The starting design was an 86-residue minibinder against a putative phage metallopeptidase domain-containing protein from Archaea.

Target: MGIKYYPADDVKKDAEDIVNTLKWLHVDFNNLGFLRSKGSTGRGTIARCHALGKAMQMAMGRTKGFYLIEVIHEKFDSLPKHEQMKTIIHELMHIPKTFGGGFIHHDVVCEDNVVVVYDHYTNLKQNSQTSPVPYDVKKHIEEKPKRVFVRQRRWF

Starting binder: MSPRLRAALDAAEALLANPSEAGWREYERQFRRLFRAIARGEVETEGGDETQTSDDDISPEEQLDAFVAFLRLEDEEALEAQRRAQ

In silico complex, binder last:
């Protein structure tokens, strides 16, 4: 049959840690989804970042961009943790600061740049004197875990 | 507003007013129709629109399936959370 999909709460937690550590204020977890797929074709892809444009954002009841990070079970889950973190950083780097549905392409999101960002992340983690979430990403309050657009939410 | 977008919004509004599995299936149908129309260039989009990753290895249908699966999983989690709050 086709591809099967699962929640990726583990990836979400890692992405939250990365975003909070690097202070990437533009990343809005209310409009960033995480998904695991199994049964994808063997095209070498480990993960994907998907973006929706304005019309599809409206059809989801949203007024901002929406991004979906998909990890491919067969390629991602067996990676050592540090490679998983680099992969997540890679996908997050596709998201522009405008967070409007645009997409930063591979001329900027490249292996060398991912490694630089990853090294910065690990250096910040080693300096644990900084509060775990000291800046206004306290938008955790604004990151209510679920917004079910069609069953319980109000349209904006 | 394009007719496809209007149809998706109408389906969403109907579902919000009267939640049901049939209503959800109709919303999903309209969401898929709108996505496909945009992917084929049949709906005029306004700046900043990208509906796919930069890689041509994934078809629009596979990308669409991923978004629909995510929406379903999110909805199921919200229903479970609501039941716990009861």
């Amino acid at each position: 049959m086709g591809i099967k999909y699962y929640p990726a709460d583990d990836v979400k937690k890692d992405a939250e840690d990365i975003v909070n550590t690097l202070k990437w204020l533009h990343v809005d977890f209310n409009n960033l989804g995480f998904l695991r797929s199994k049964g994808s074709t063997g095209r070498g892809t480990i993960a994907r970042c998907h973006a929706l444009g304005k019309a599809m954002q409206m059809a989801m009841g949203r007024t901002k961009g929406f991004y979906l990070i998909e990890v491919i079970h067969e390629k991602f889950d067996s990676l050592p943790k540090h490679e998983q973190m680099k992969t997540i950083i890679h996908e997050l780097m596709h998201i522009p600061k405008t967070f409007g549905g645009g997409f930063i392409h591979h001329d900027v999101v490249c292996e060398d740049n991912v490694v630089v960002v990853y090294d910065h992340y690990t250096n910040l983690k080693q300096n644990s004197q900084t509060s775990p979430v000291p800046y206004d990403v306290k938008k955790h309050i604004e990151e209510k875990p679920k917004r079910v657009f069609v069953r319980q939410r109000r349209w904006f | 507003m394009s007719p496809r977008l209007r149809a998706a919004l109408d389906a969403a509004e109907a579902l919000l007013a009267n939640p049901s599995e049939a209503g959800w299936r109709e919303y999903e149908r309209q969401f898929r129709r709108l996505f496909r129309a945009i992917a084929r260039g049949e709906v005029e989009t306004e700046g900043g629109d990208e509906t796919q990753t930069s890689d041509d290895d994934i078809s629009p249908e596979e990308q669409l399936d991923a978004f629909v699966a995510f929406l379903r999983l999110e909805d199921e989690e919200a229903l479970e959370a609501q039941r716990r709050a009861q």

The binder used three helices and a long loop. Helix 1 lay against the target's Met58, Ala59 and C-terminal tail, while helix 2 gathered Phe31, Leu34, Phe35 and Ile38 around target Met56. The loop passed target Gly53 and Phe103. Helix 3 covered a sheet bearing target Tyr5, His50, Phe66 and Leu68, and its Glu62 and Glu74 formed salt bridges with target Arg48 and Arg62.

All structures and changes in binding here were computed, not measured. Edits refer to the binder, and each design was compared with the template, the best sequence so far, initially the starting design.

## Design 1: L15M+L73T+A78K

Together these edits were predicted to be harmless, and the template stayed. Binder positions 15 and 78 lost their hold on target Val150 and Val148. In helix 3, Leu73 had covered target Tyr5, Tyr6 and Pro7, but the smaller threonine reached only Pro7. The binder shifted and its loop gained hydrogen bonds to the target backbone, possibly offsetting those losses.

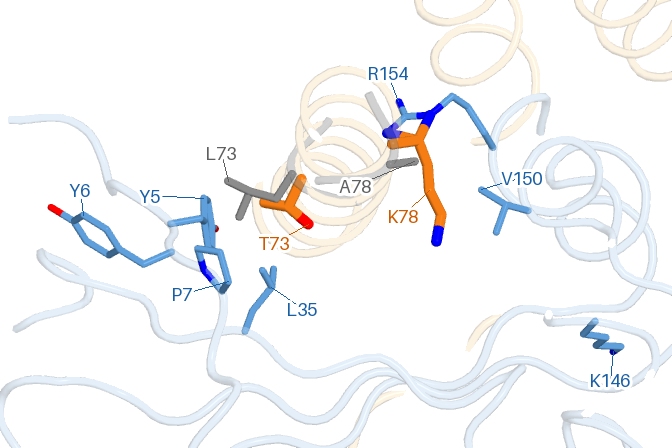
L73T and A78K near target Tyr5, Tyr6, Pro7 and Val150, with old side chains gray, new ones orange and target residues blue. These views use one predicted model apiece and draw its polar contacts as dashes; the discussion ignores those that don't recur across predictions.

## Design 2: L34A

L34A was predicted to bind worse and was dropped. Alanine at this helix 2 position still touched target Met56, but a methyl group presumably shielded that greasy side chain less well than leucine had. Binder Tyr27 also lost its hydrogen bond to the backbone of target Ala59.

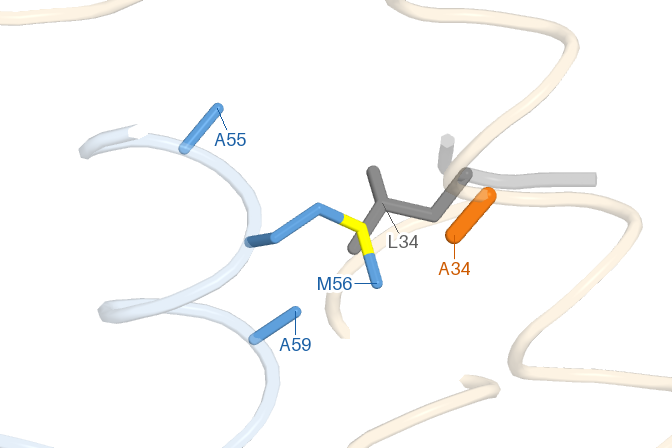
L34A beside target Ala55, Met56 and Ala59.

## Design 3: P19A

P19A left predicted binding about level and was not kept. Binder Pro19, in the turn after helix 1, had only grazed target Arg151, and alanine made no lasting contact. The binder resettled, with Leu9 replacing Leu5 against target Met58 and Ala59, suggesting that helix 1 could sit in more than one way.

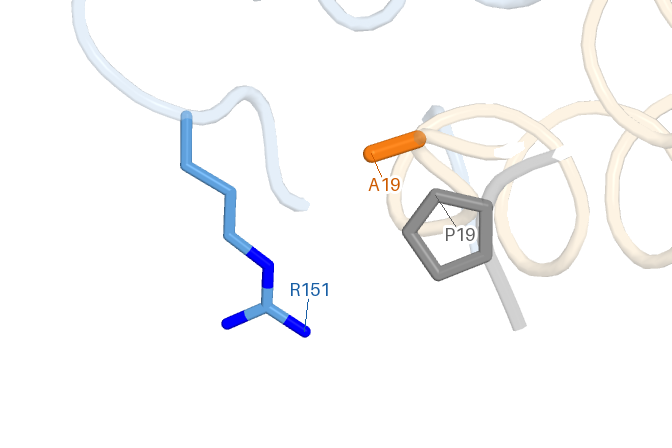
P19A near target Arg151.

## Design 4: G48E

By the model, G48E was about as likely to bind as the template, which stood. Neither residue at this loop position engaged the target consistently, so the added charge apparently found no partner.

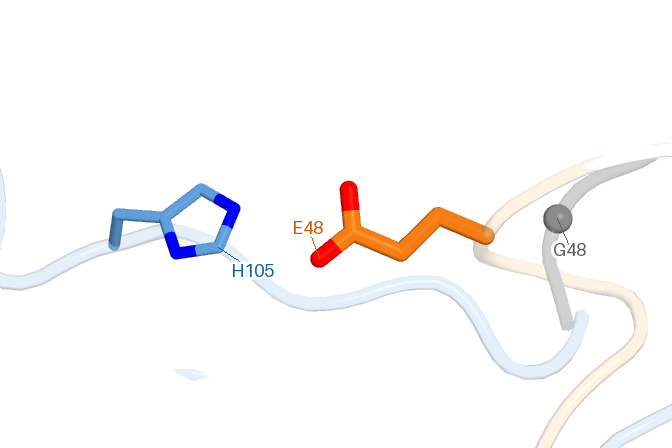
G48E near target His105, with the old binder overlaid on the new pose.

## Design 5: L34W

L34W was predicted to destabilize the complex severely and was discarded. Tryptophan kept leucine's contact with target Met56 and added Ala55, but binder Phe31 came away from target Met60 and the Tyr27 hydrogen bond disappeared. The bulky ring may have displaced its neighbours. With alanine also unfavorable, the site seemed to prefer a medium-sized hydrophobic residue.

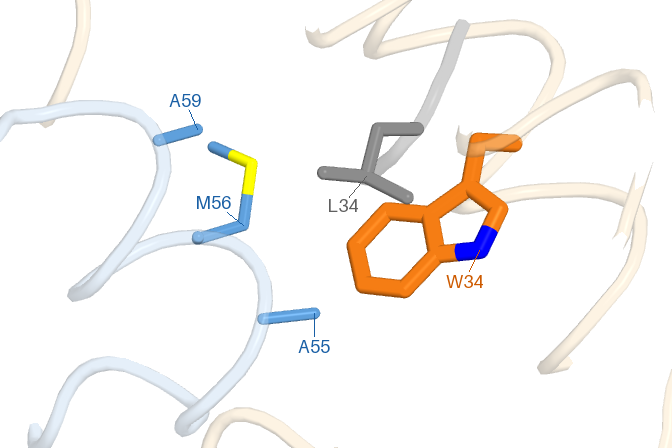
L34W against target Ala55, Met56 and Ala59.

## Design 6: D49K+A66G+F70Q

This combination made little predicted difference and was not carried forward. In the binder's loop, lysine gave up Asp49's contact with target Gly53 and its hydrogen bond to the Lys54 backbone. In helix 3, Gly66 only brushed target Tyr5, where alanine had nestled. Gln70 lost phenylalanine's contact with target Gly33 but still lay against Phe66 and Leu68, perhaps because glutamine was long enough to cover part of that patch.

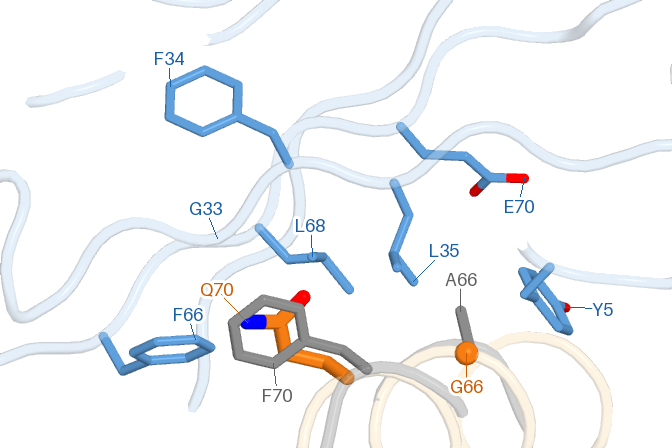
F70Q and A66G over target Tyr5, Gly33, Phe66 and Leu68.

## Design 7: L16F

L16F was a much poorer predicted binder, so the template remained. Leu16 in helix 1 had fitted among target Val150, Arg153 and Trp155, whereas phenylalanine met only Phe156. The salt bridge from binder Glu62 to target Arg48 was also lost. The larger ring may have sat badly against the tail, though the contacts did not fully explain so large an effect.

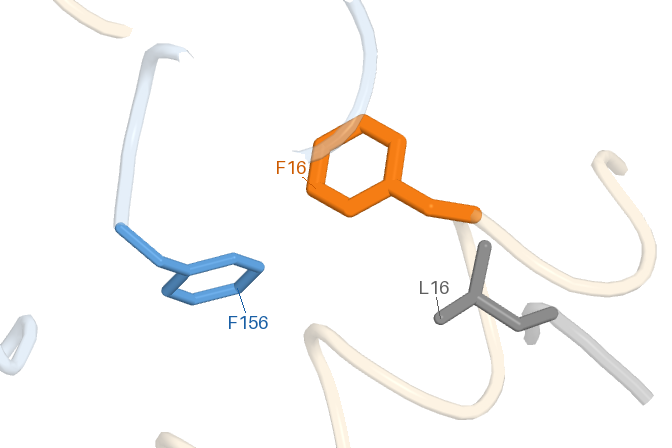
L16F beside target Phe156, with the old binder overlaid on the new pose.

## Design 8: E50V+A66E+F70N

These edits made binding far less likely, by the model, and were rejected. The binder could not be placed reliably, so its new contacts were unknown. In the template, binder Glu50 had made a backbone hydrogen bond with target Gly53, Ala66 had rested on Tyr5, and Phe70 had covered Gly33, Phe66 and Leu68. A charge and a short amide plausibly suited that largely hydrophobic sheet poorly, but no single edit could be blamed.

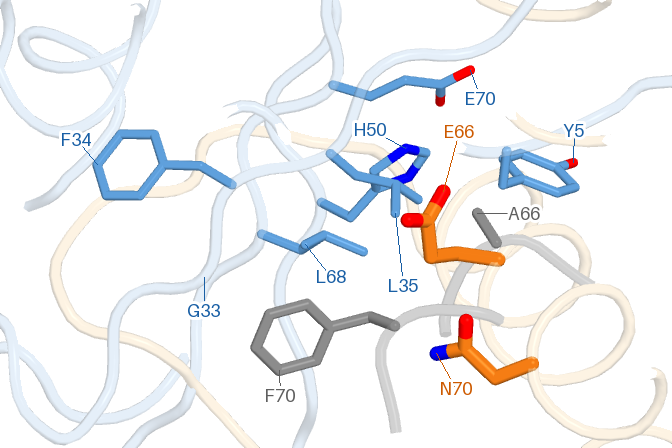
F70N and A66E near target Tyr5, Leu68 and Glu70, with the variant overlaid on the earlier pose.

## Design 9: I38K+A66K+F67W

The set was predicted to be very harmful and was not kept. Binder Lys38 abandoned the contact isoleucine had made with target Met56. Lys66 gained a hydrogen bond to target Tyr5 and a salt bridge with Glu70, but also approached the positive Arg48. Trp67 retained phenylalanine's partners, target His50, Leu52, Phe66 and Leu68, and added Ala51 and Tyr67. The binder moved, and lost hydrophobic cover, repulsion or crowding could each have outweighed the new contacts.

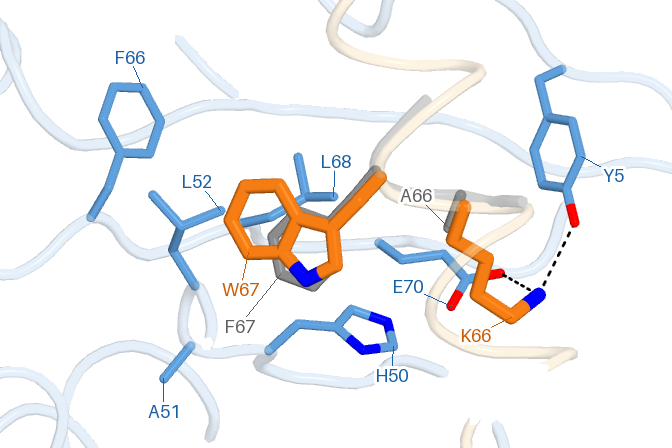
F67W and A66K among target Tyr5, His50, Leu52, Phe66, Leu68 and Glu70.

## Design 10: F31N

F31N was predicted to bind far worse and was dropped. Phe31 in helix 2 had bridged target Met56 and Met60, and asparagine held neither. The binder changed position and lost the Tyr27 hydrogen bond. Methionines pair well with aromatic rings, so the small polar residue probably removed an anchor.

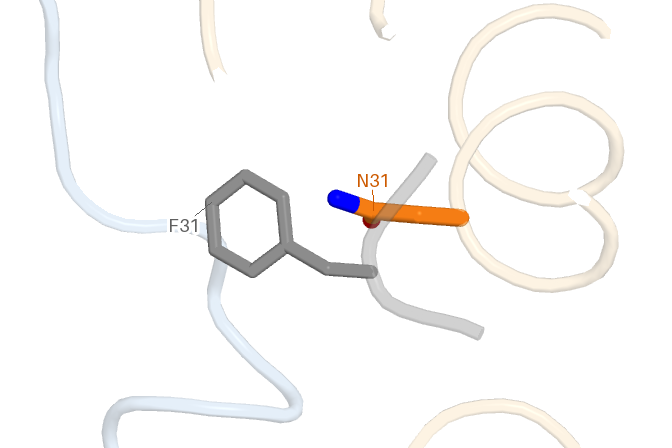
F31N, with the old binder overlaid on the new pose and no target residue near enough to draw.

## Design 11: F35W

F35W was predicted to stabilize the complex and became the template. Phe35 in helix 2 had touched target Leu52 and Met56, while tryptophan kept only Met56. Binder Thr51 took over Leu52 and hydrogen-bonded to the backbone of target Gly53, and binder Gln52 paired backbones with target Ala51. The larger ring may have helped seat the loop, although design 1 had gained the same loop contacts without a predicted benefit.

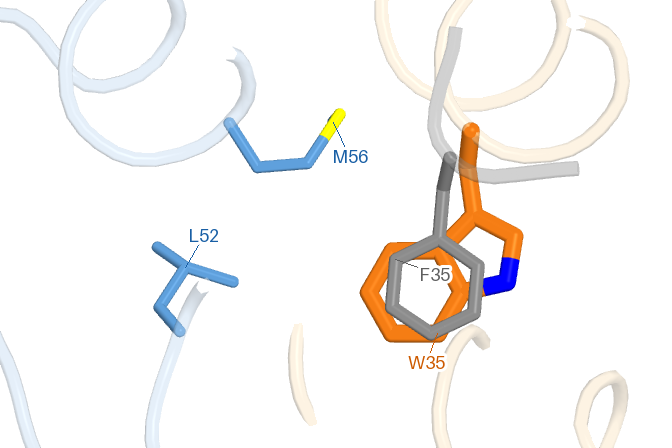
F35W beside target Leu52 and Met56.

## Design 12: L73F

Added to the F35W template, L73F was predicted to be neutral and was not retained. Leucine at this helix 3 position had touched target Tyr6 and Pro7, and phenylalanine extended to Tyr5 and Leu35 as well. The site evidently had room for a ring, but wider coverage alone brought no clear gain.

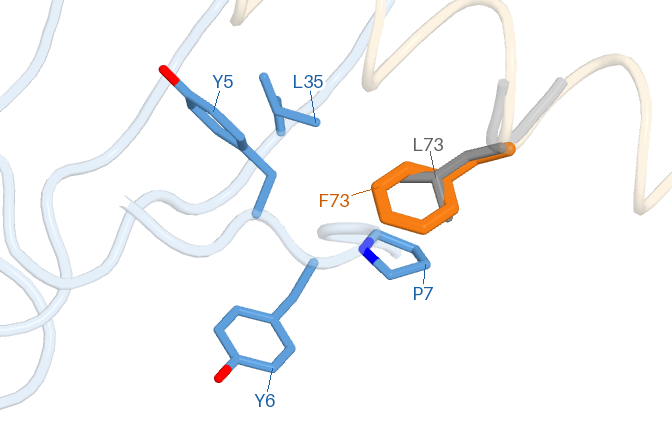
L73F against target Tyr5, Tyr6, Pro7 and Leu35.

## Design 13: E46D

With E46D, predicted binding was essentially unchanged, as was the template. The edit shortened an acidic loop side chain that had no persistent target partner before or after.

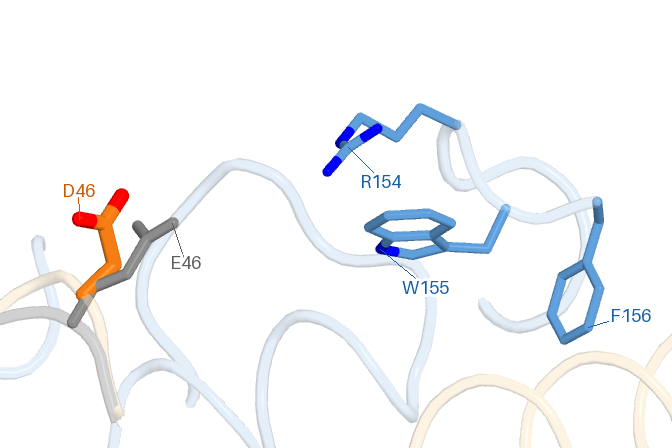
E46D near target Arg154, Trp155 and Phe156.

## Design 14: L16Q

L16Q was predicted to be harmless but was not adopted. In this template, binder Leu16 only skimmed target Phe149, so glutamine lost little by making no regular contact. Since phenylalanine had been costly on the earlier template, bulk may have mattered more here than hydrophobicity, though the backgrounds differed.

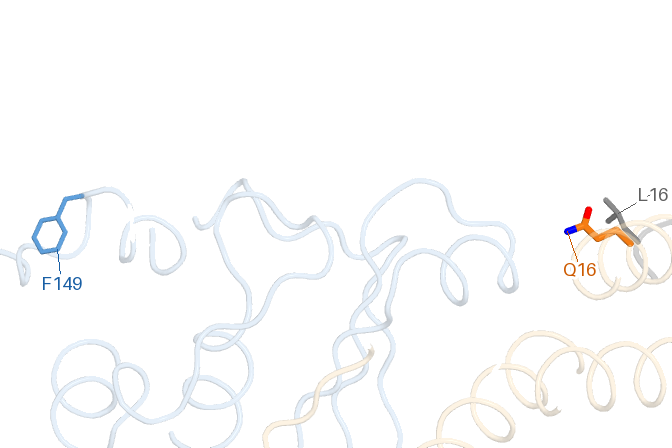
L16Q near target Phe149.

## Design 15: T51S+L71I+L73F

This combination was a better predicted binder and replaced the template. In the loop, Ser51 preserved threonine's contact with target Leu52 and its hydrogen bond to the Gly53 backbone. In helix 3, Ile71 stayed against target Met60, as leucine had, and Phe73 again added Tyr5 and Leu35. Target Met60 also traded binder Phe31 for Phe70. L73F alone had been neutral, so the gain presumably involved one or both of the other edits, perhaps through a subtle refit.

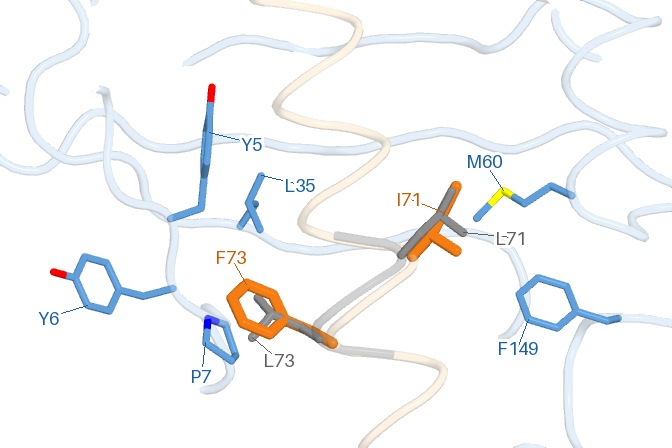
L73F and L71I near target Tyr5, Tyr6, Pro7, Leu35 and Met60.

## The final design and what the target wants

Design 15 was the best overall, carrying F35W+T51S+L71I+L73F. It was predicted to bind better than the start, with a confidently modelled interface.

Final binder: MSPRLRAALDAAEALLANPSEAGWREYERQFRRLWRAIARGEVETEGGDESQTSDDDISPEEQLDAFVAFIRFEDEEALEAQRRAQ

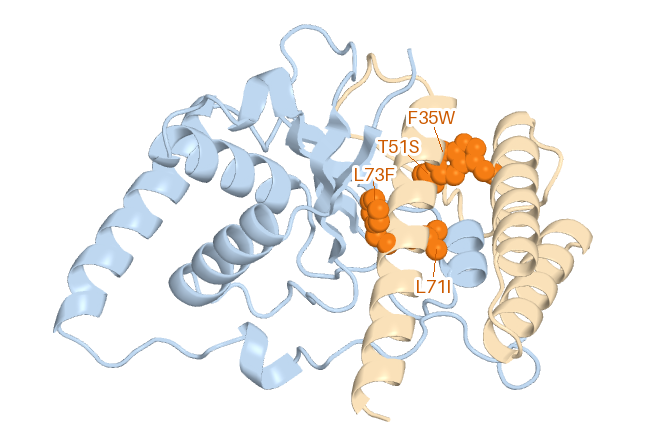
The final complex, with the target pale blue, the binder pale orange and changed side chains as orange spheres.

The predictions favored a hydrophobic cluster around target Met56, with an aromatic ring at binder position 31, a medium aliphatic residue at 34 and tryptophan at 35, joined by Ile38. On the target's sheet, the preferred binder kept a small residue at 66, phenylalanine at 67 and 70, and isoleucine at 71 against target Met60. Position 73 accepted several sizes, and glutamine at 70 was tolerated in one combination.

Polar contacts framed these patches, though most were never tested individually. Binder Tyr27 bonded to the backbone of target Ala59, loop residues 51 to 54 ran along target Cys49 to Gly53, binder Asp55 and Glu62 paired with target Arg48, and binder Glu74 with target Arg62.

The predictions argued against a small polar residue at binder position 31, alanine or tryptophan at 34, and phenylalanine at 16. Charge at 66 was also suspect, although it appeared only alongside other edits. The edits at peripheral positions 19, 46 and 48 made little predicted difference.